# Shaping a minibinder for a MarR family regulator

The target is a MarR family winged helix-turn-helix transcriptional regulator from Eubacteriales, and the sequence shown may be one domain of it.

Target sequence: MYNLTHTQFVILAVIEELTEQKICVTQKKISDFSMIDVMTISSTVRLLEKKELICRLPSKTDTRANSLSNTKVGKETLSKAVKTVDKIDAEFFFENKQKNTDFQKDLLRLIRKNKEI

The binder is a helical miniprotein of 72 residues.

Starting design: MPFFLSFLRAASERDERTRAAVRAVQEALNADDEEEVREKREKLLSSLSPEDAEIASPFFDYGYKIWKALRQ

This is the structural model for those sequences.
């Protein structure tokens, strides 16, 4: 049990991804990436801070701006949740390929193309 | 990077109809219990055209599996 909502999981994952890309992590960037409403991001970020899964650090590019960051516990929580999500990925895309919609097939092709780069 | 994020990025690069459908799905999955998420799903799909529902439904099914698994 990870005690994470879907929205909390997505936010942790996006923060980690943007951090790995060396991008200053703002709520707007999380909203744009995740396609979650910015007001929902704002309220959920406050909850994640209370749980000490994320924190704010000065931006490397603007020391007066803060960047959101996953804490050590936040990274550990995310890692465990990702293992569960990896199992779902396998089931969703490979459980019954004959029933996949054209839309799902198109998205799979795009994902494979990105990995080849 | 989790496969789910690759999926979101691929969806965002497709077209505005896909982005709108995924935004609506993300809002439906922002729910605290199973009754709420089920009610949001029904409302979402009943408000969409058949074409938009065809896009939204598989995204919701995928996200719902994640939603459910994280609460176990």
């Amino acid at each position: 049990m990870y005690n994470l909502t879907h929205t909390q999981f997505v936010i942790l994952a996006v923060i980690e991804e943007l951090t790995e890309q060396k991008i200053c992590v703002t709520q707007k960037k999380i909203s744009d990436f995740s396609m979650i409403d910015v007001m929902t991001i704002s309220s959920t970020v406050r909850l994640l801070e209370k749980k000490e899964l994320i924190c704010r650090l000065p931006s490397k590019t603007d020391t007066r701006a803060n960047s959101l960051s996953n804490t050590k516990v936040g990274k550990e929580t995310l890692s465990k949740a990702v293992k569960t999500v990896d199992k779902i990925d396998a089931e969703f895309f490979f459980e019954n390929k004959q029933k996949n919609t054209d839309f799902q097939k198109d998205l799979l092709r795009l994902i494979r193309k990105n990995k080849e780069i | 990077m989790p496969f789910f994020l690759s999926f979101l990025r691929a969806a965002s690069e497709r077209d505005e109809r896909t982005r709108a459908a995924v935004r609506a799905v993300q809002e439906a999955l922002n729910a605290d219990d199973e009754e709420e998420v089920r009610e949001k799903r029904e409302k979402l799909l009943s408000s969409l055209s058949p074409e938009d529902a065809e896009i939204a439904s598989p995204f919701f099914d995928y996200g719902y599996k994640i939603w459910k698994a994280l609460r176990q």

The site is mostly helical and largely hydrophobic. It includes the target's H6 to E17, its F33 to I36, and a later stretch from A81 to I111. The binder meets it with helices 1, 2 and 4.

All structures and binding effects here are computed, not measured, and may be mistaken. Each trial is compared with the parent sequence, the best design up to that point.

## Trial 1: M1N + L5S + I66W

Carrying M1N + L5S + I66W, the binder is predicted to attach far less firmly. In the parent, binder M1 rests against target E17, L5 in helix 1 against target A13, V14 and F33, and I66 in helix 4 against target F9, V85 and I88. The variant yields no reliable bound structure. Serine gives up nonpolar surface and tryptophan may crowd its pocket, but no single edit can be blamed. The starting design remains the parent.

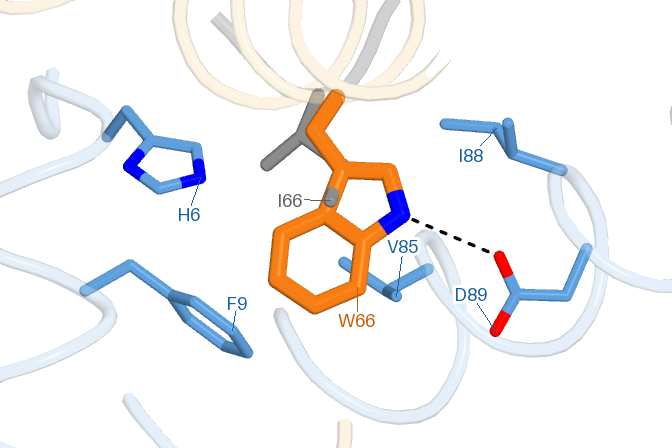
I66W beside target H6, F9, V85 and I88, with the old side chain gray, the new one orange and target residues blue. Dashes in these pictures mark polar contacts in a single prediction; the text follows the consensus of the predictions, so the two can differ.

## Trial 2: D61W

The variant D61W gives about the same predicted affinity as its parent. Neither aspartate nor tryptophan at this helix 4 position makes a lasting contact with the target, although binder F3 now reaches target K115. A large ring probably has little to offer unless it settles on a partner surface. The edit is not kept.

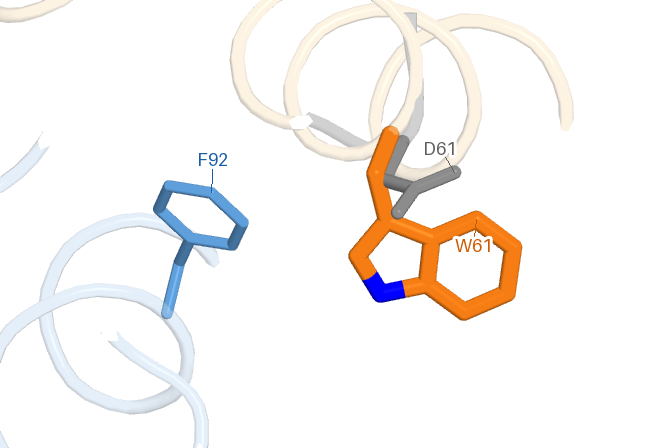
D61W with target F92.

## Trial 3: M1Q + S12R + T18I

According to the prediction, M1Q + S12R + T18I leaves the binder's hold about unchanged. In helix 1, R12 keeps the serine's contact with target M35 and extends to target F33. In helix 2, I18 meets target F103, where threonine had no steady partner. Binder Q1, however, only grazes target E17. The gains and the loss may cancel, or all may be minor. The parent stays.

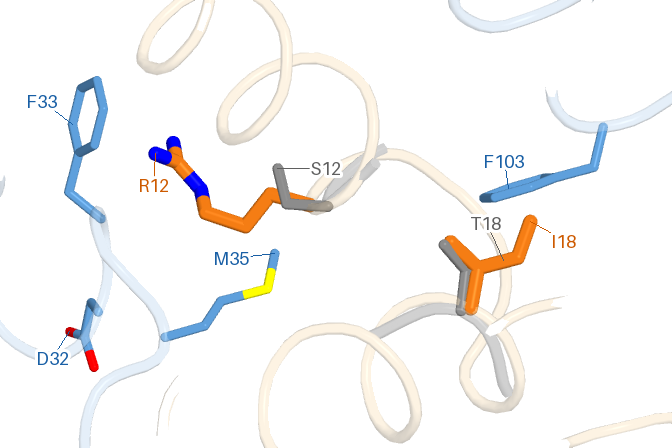
S12R and T18I with target F33, M35 and F103.

## Trial 4: G63Y + I66L + A69W

With G63Y + I66L + A69W, the modelled attachment is much weaker. All three edits lie in helix 4. Binder Y63 presses against target H6 and W69 against target Y2 and T84, where glycine and alanine made only glancing contact. But L66 loses target F9, while binder W67 leaves target H6 and L70 leaves target A81. The added bulk plausibly disturbs a helix that already fits closely, and the edits are dropped.

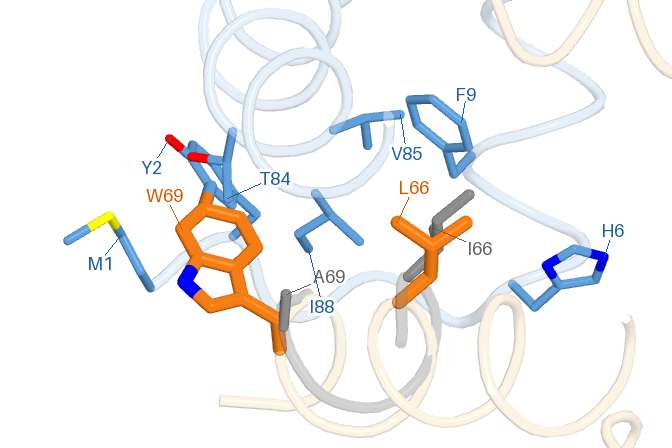
I66L and A69W with target Y2, F9, T84, V85 and I88.

## Trial 5: S12R + E13R + P58F

S12R + E13R + P58F brings a gain in predicted affinity. Binder R12 again spans target F33 and M35, and its neighbour R13 hydrogen-bonds to target N114, which glutamate only brushed. In helix 4, proline touched just target F103, whereas F58 nestles among target F92, F93, F103 and Q104. Some contacts lapse, including binder A10 with target L110.

A phenyl ring suits this aromatic cluster, making P58F an attractive explanation, though the trial does not isolate it. All three edits enter the parent sequence.

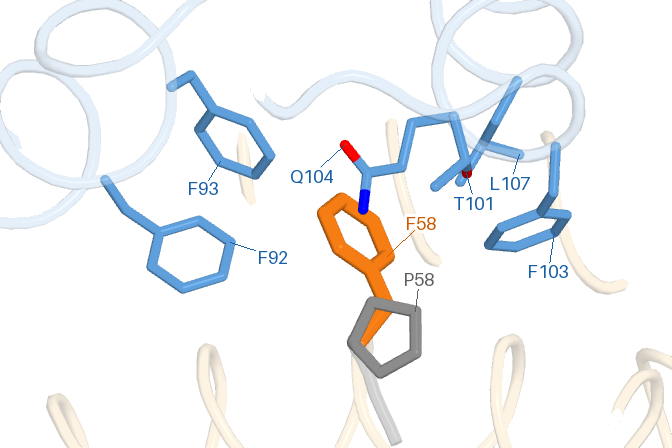
P58F among target F92, F93, F103 and Q104.

## Trial 6: F4L + R14L + F58W

The prediction finds F4L + R14L + F58W about as good as the parent at holding the target. In helix 1, the smaller L4 loosens the binder's contact with target F9 and V10. Binder R14 lay against target F103 and formed a salt bridge with target D106; leucine rests on target L110 instead. Binder W58 trades target F93 and F103 for L107 and a hydrogen bond to N96. These new contacts may offset the losses. None of the edits is retained.

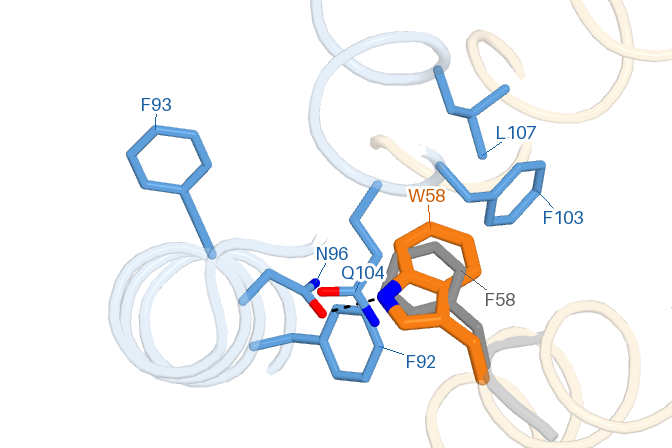
F58W with target F92, F93, N96, F103, Q104 and L107.

## Trial 7: R71N

Carrying R71N, the binder is expected to attach with much the same firmness. Near the end of helix 4, arginine lies against target T5, while the shorter asparagine only skims target L4 and T5. Elsewhere, binder A10 meets target L110 and I111. The arginine contact appears dispensable, as is common at the rim of an interface. The parent keeps R71.

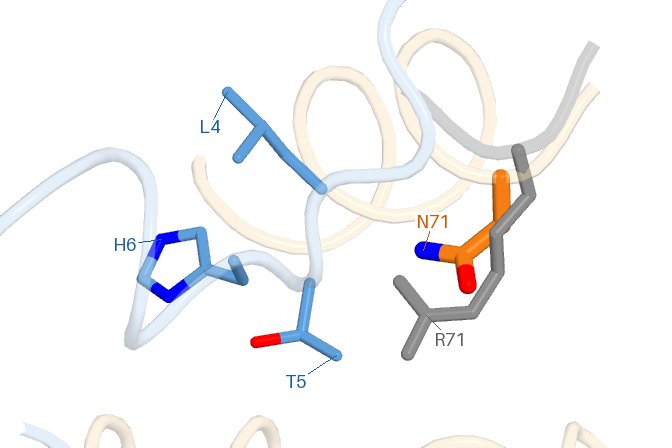
R71N near target L4, T5 and H6.

## Trial 8: R13N + F58Y + A69I

For R13N + F58Y + A69I, predicted affinity is roughly at parity. Binder N13 loses the hydrogen bond to target N114. Binder Y58 keeps target F92, F103 and Q104 but not F93, and I69 sits against target T84 and I88 more fully than alanine did. Together with trial 6, this suggests that position 58 accepts several aromatic rings, although each was tested alongside other edits. The parent is unchanged.

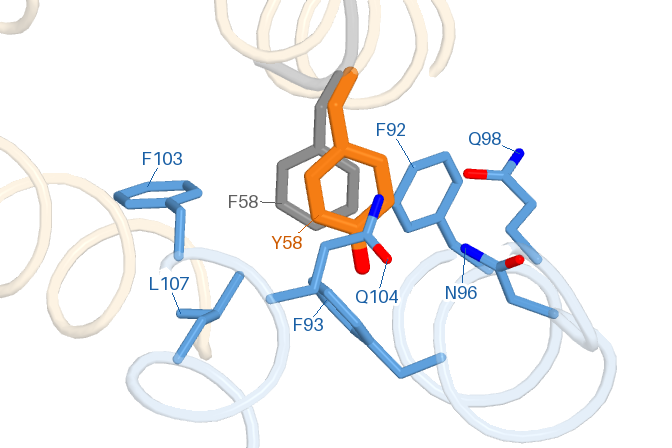
F58Y with target F92, F93, F103 and Q104.

## Trial 9: F59L

According to the prediction, F59L makes the binder better at holding the target. In helix 4, phenylalanine touched target F103 and L107, while leucine touches only F103. Binder T18 now also reaches target F103, though binder Y62 loses target I88 and E54 loses its hydrogen bond to target T101.

The contacts alone do not explain the gain. Perhaps a smaller hydrophobic side chain beside binder F58 lets the helices settle more comfortably around target F103. F59L joins the parent sequence.

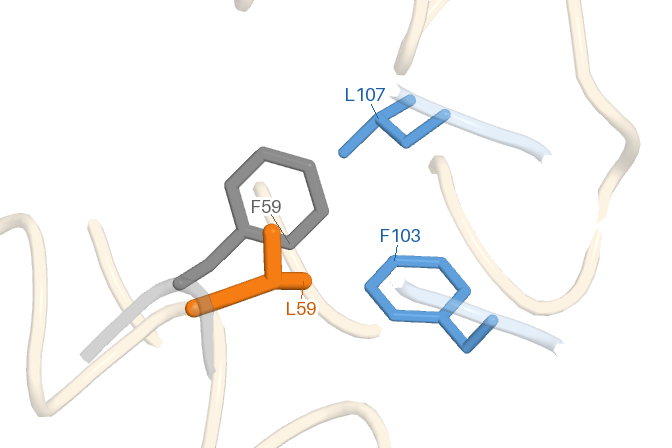
F59L beside target F103 and L107.

## Trial 10: S6R + R17D + L70F

Bearing S6R + R17D + L70F, the binder attaches far more weakly in the model. In helix 1, serine grazed target I111 and K115, and arginine finds no stable partner. Binder position 17, in helix 2, has none before or after. Binder F70 keeps the leucine's contacts with target F9 and A81 and adds target H6.

Meanwhile, binder F3 loses target D89 and F94, and binder F4 shifts from target F9 to H6. Helix 1 seems to be reseated, possibly by the long arginine, but the cause is not isolated. The edits are discarded.

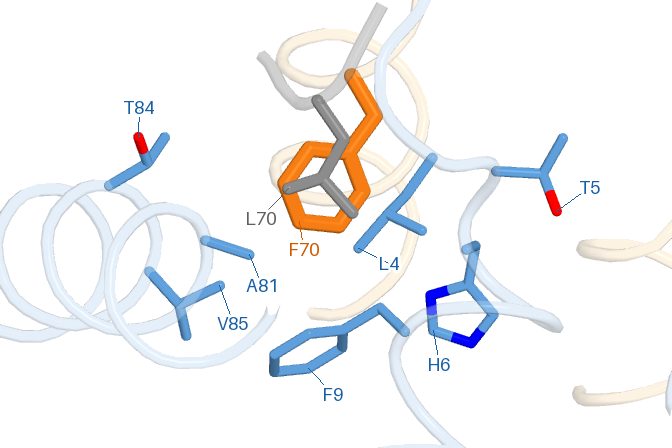
L70F with target H6, F9 and A81.

## Trial 11: E54A

The variant E54A shows no clear change in predicted affinity. In this parent, the helix 4 glutamate only brushes target T101, and alanine makes no steady contact. Such a marginal polar contact probably contributes little. E54 stays.

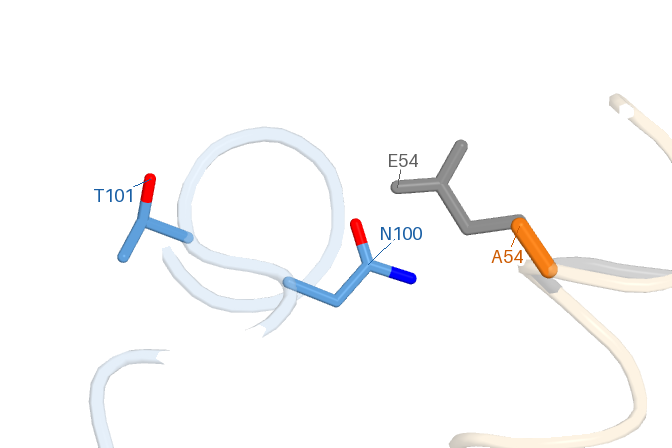
E54A near target N100 and T101.

## Trial 12: M1D + D61N + L70F

The prediction has M1D + D61N + L70F making the binder worse at holding the target. Methionine at the binder's tip lay against target E17; aspartate puts a negative charge beside that glutamate. Binder L5 loses target E17 and F33, although binder R9 gains a salt bridge to E17. Binder N61 has less contact with target F92 than aspartate has in this parent, and F70 adds target Y2. Charge repulsion is a reasonable suspect, but remains an inference. The parent stands.

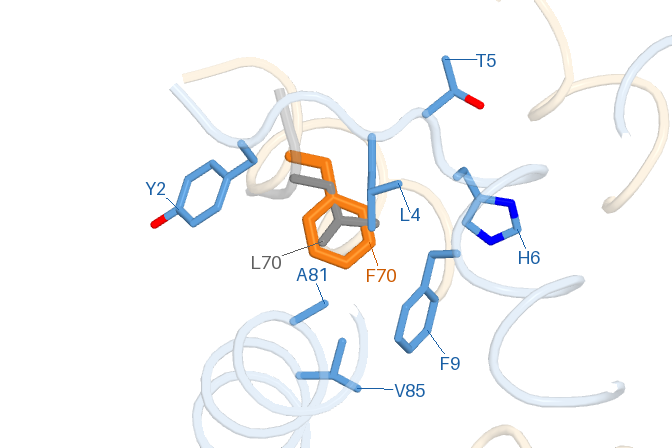
L70F with target Y2, F9 and A81.

## Trial 13: P2M + E54A + R71N

With P2M + E54A + R71N, the computed attachment is about equally firm. In the binder's opening loop, methionine reaches target F9, V82 and V85, where proline only skimmed target E17 and V82. Binder A54 has no steady partner, and N71 grazes target L4 and T5 as arginine does. Both edits were neutral alone, so the extra hydrophobic contact of P2M apparently adds little. Nothing is carried forward.

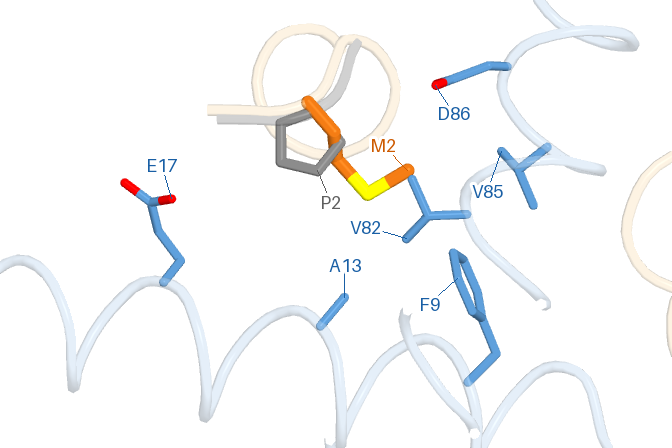
P2M with target F9, E17, V82 and V85.

## Trial 14: P2M + R14Q + L70F

P2M + R14Q + L70F causes a large loss of predicted affinity. In the parent, binder R14 lies along target F103 and L110 and pairs with target D106. Glutamine gives these up for a hydrogen bond to target N114. Binder M2 touches target V82, and F70 adds target Y2 and H6. Since P2M was tolerated in the preceding trial, suspicion falls more on the other edits. The variant is set aside.

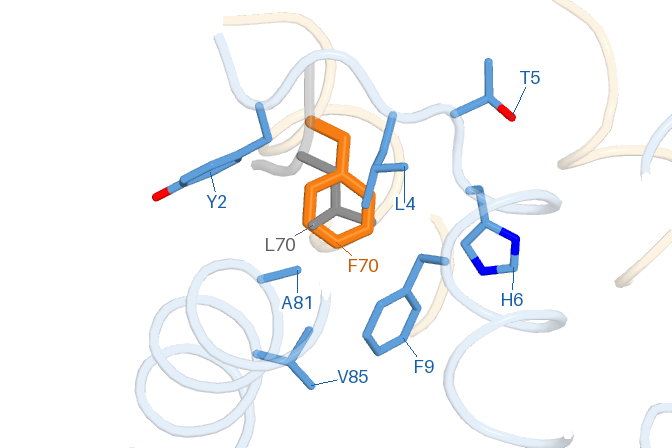
L70F among target Y2, H6, F9 and A81.

## Trial 15: R14Q + Y64F + K65P

According to the prediction, R14Q + Y64F + K65P makes the binder much worse at holding the target. Binder Q14 has no lasting contact here, and position 64 has none with either ring. Binder K65 lay against target I88 and F92, whereas proline just grazes I88. Proline also lacks a backbone amide hydrogen and may distort helix 4. Either R14Q or K65P could account for the loss, and the parent is retained.

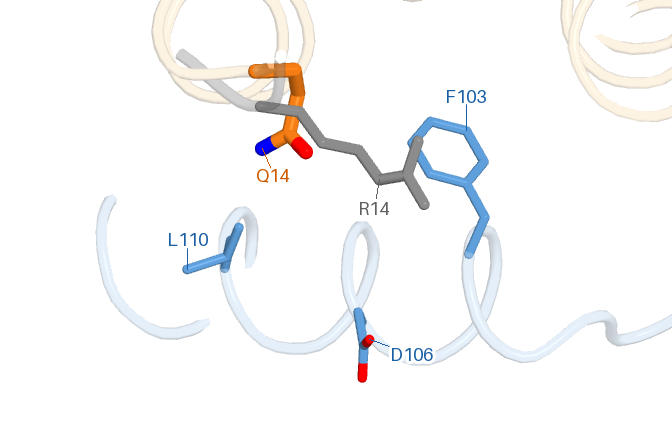
R14Q with target F103, D106 and L110.

## Trial 16: R14Q

Carrying R14Q alone, the binder is predicted to attach far less firmly. Glutamine keeps target L110 but loses target F103 and the salt bridge to D106. Further along helix 1, binder F3 loses target F94, and L5 loses target E17 and F33. This edit could by itself explain the two preceding outcomes.

Arginine seems to suit the spot by pairing a long nonpolar stem with a positive tip. Charge may not be the whole story, since R14L was tolerated in trial 6, on an earlier parent and with other edits. Leucine may compensate through hydrophobic contact in a way that glutamine cannot. R14 stays.

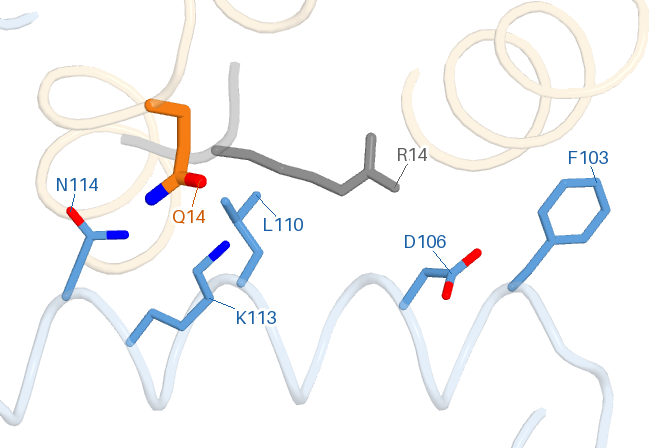
R14Q beside target F103, D106, L110 and N114.

## Trial 17: L70F

The variant L70F is about level with the parent in predicted affinity. Phenylalanine keeps target F9 and A81 and adds target Y2, while binder I66 loses target F9. The ring therefore seems tolerated, and the losses in trials 10, 12 and 14 more likely stem from its companion edits or from the combinations. L70 is kept.

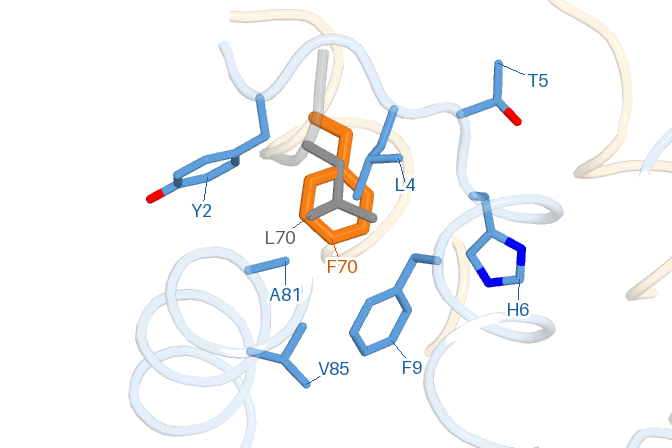
L70F beside target Y2, F9 and A81.

## What the target wants from a binder

The best design is the parent established in trial 9. It carries S12R + E13R + P58F + F59L and is predicted to bind far better than the start, with a confidently modelled interface.

Final design: MPFFLSFLRAARRRDERTRAAVRAVQEALNADDEEEVREKREKLLSSLSPEDAEIASFLFDYGYKIWKALRQ

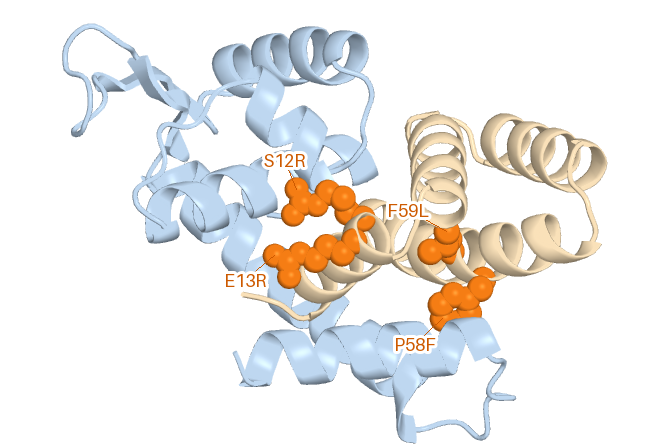
The final complex, with the target pale blue, the binder pale orange and side chains that differ from the start as orange spheres.

The predictions favor a hydrophobic face with well-placed polar partners. From helix 1, binder F3 and F7 cover target F93 and I111, while F4 and L5 meet target F9, V10, A13 and F33. Helix 2 surrounds target M35, and its Q26 and N30 hydrogen-bond to the backbone of target S34 and to target T7. In helix 4, binder Y62 hydrogen-bonds to target D89, and I66 and L70 rest on target F9. These roles are read mainly from the modelled structure.

The clearest predicted preferences surround target F103: arginine over glutamine at binder position 14, within reach of target D106, and leucine over phenylalanine at 59. An aromatic ring at binder position 58 also appears favored, though it arrived together with R12 and R13. Binder positions 54, 61, 70 and 71 tolerate the single edits tried.

The predictions argue against R14Q and, less directly, against an acid beside target E17, a small polar residue at binder position 5, arginine at 6, proline at 65, and several bulky additions around 63 to 69. Extra contact alone is a poor guide, since larger side chains often touch more of this target without improving predicted binding.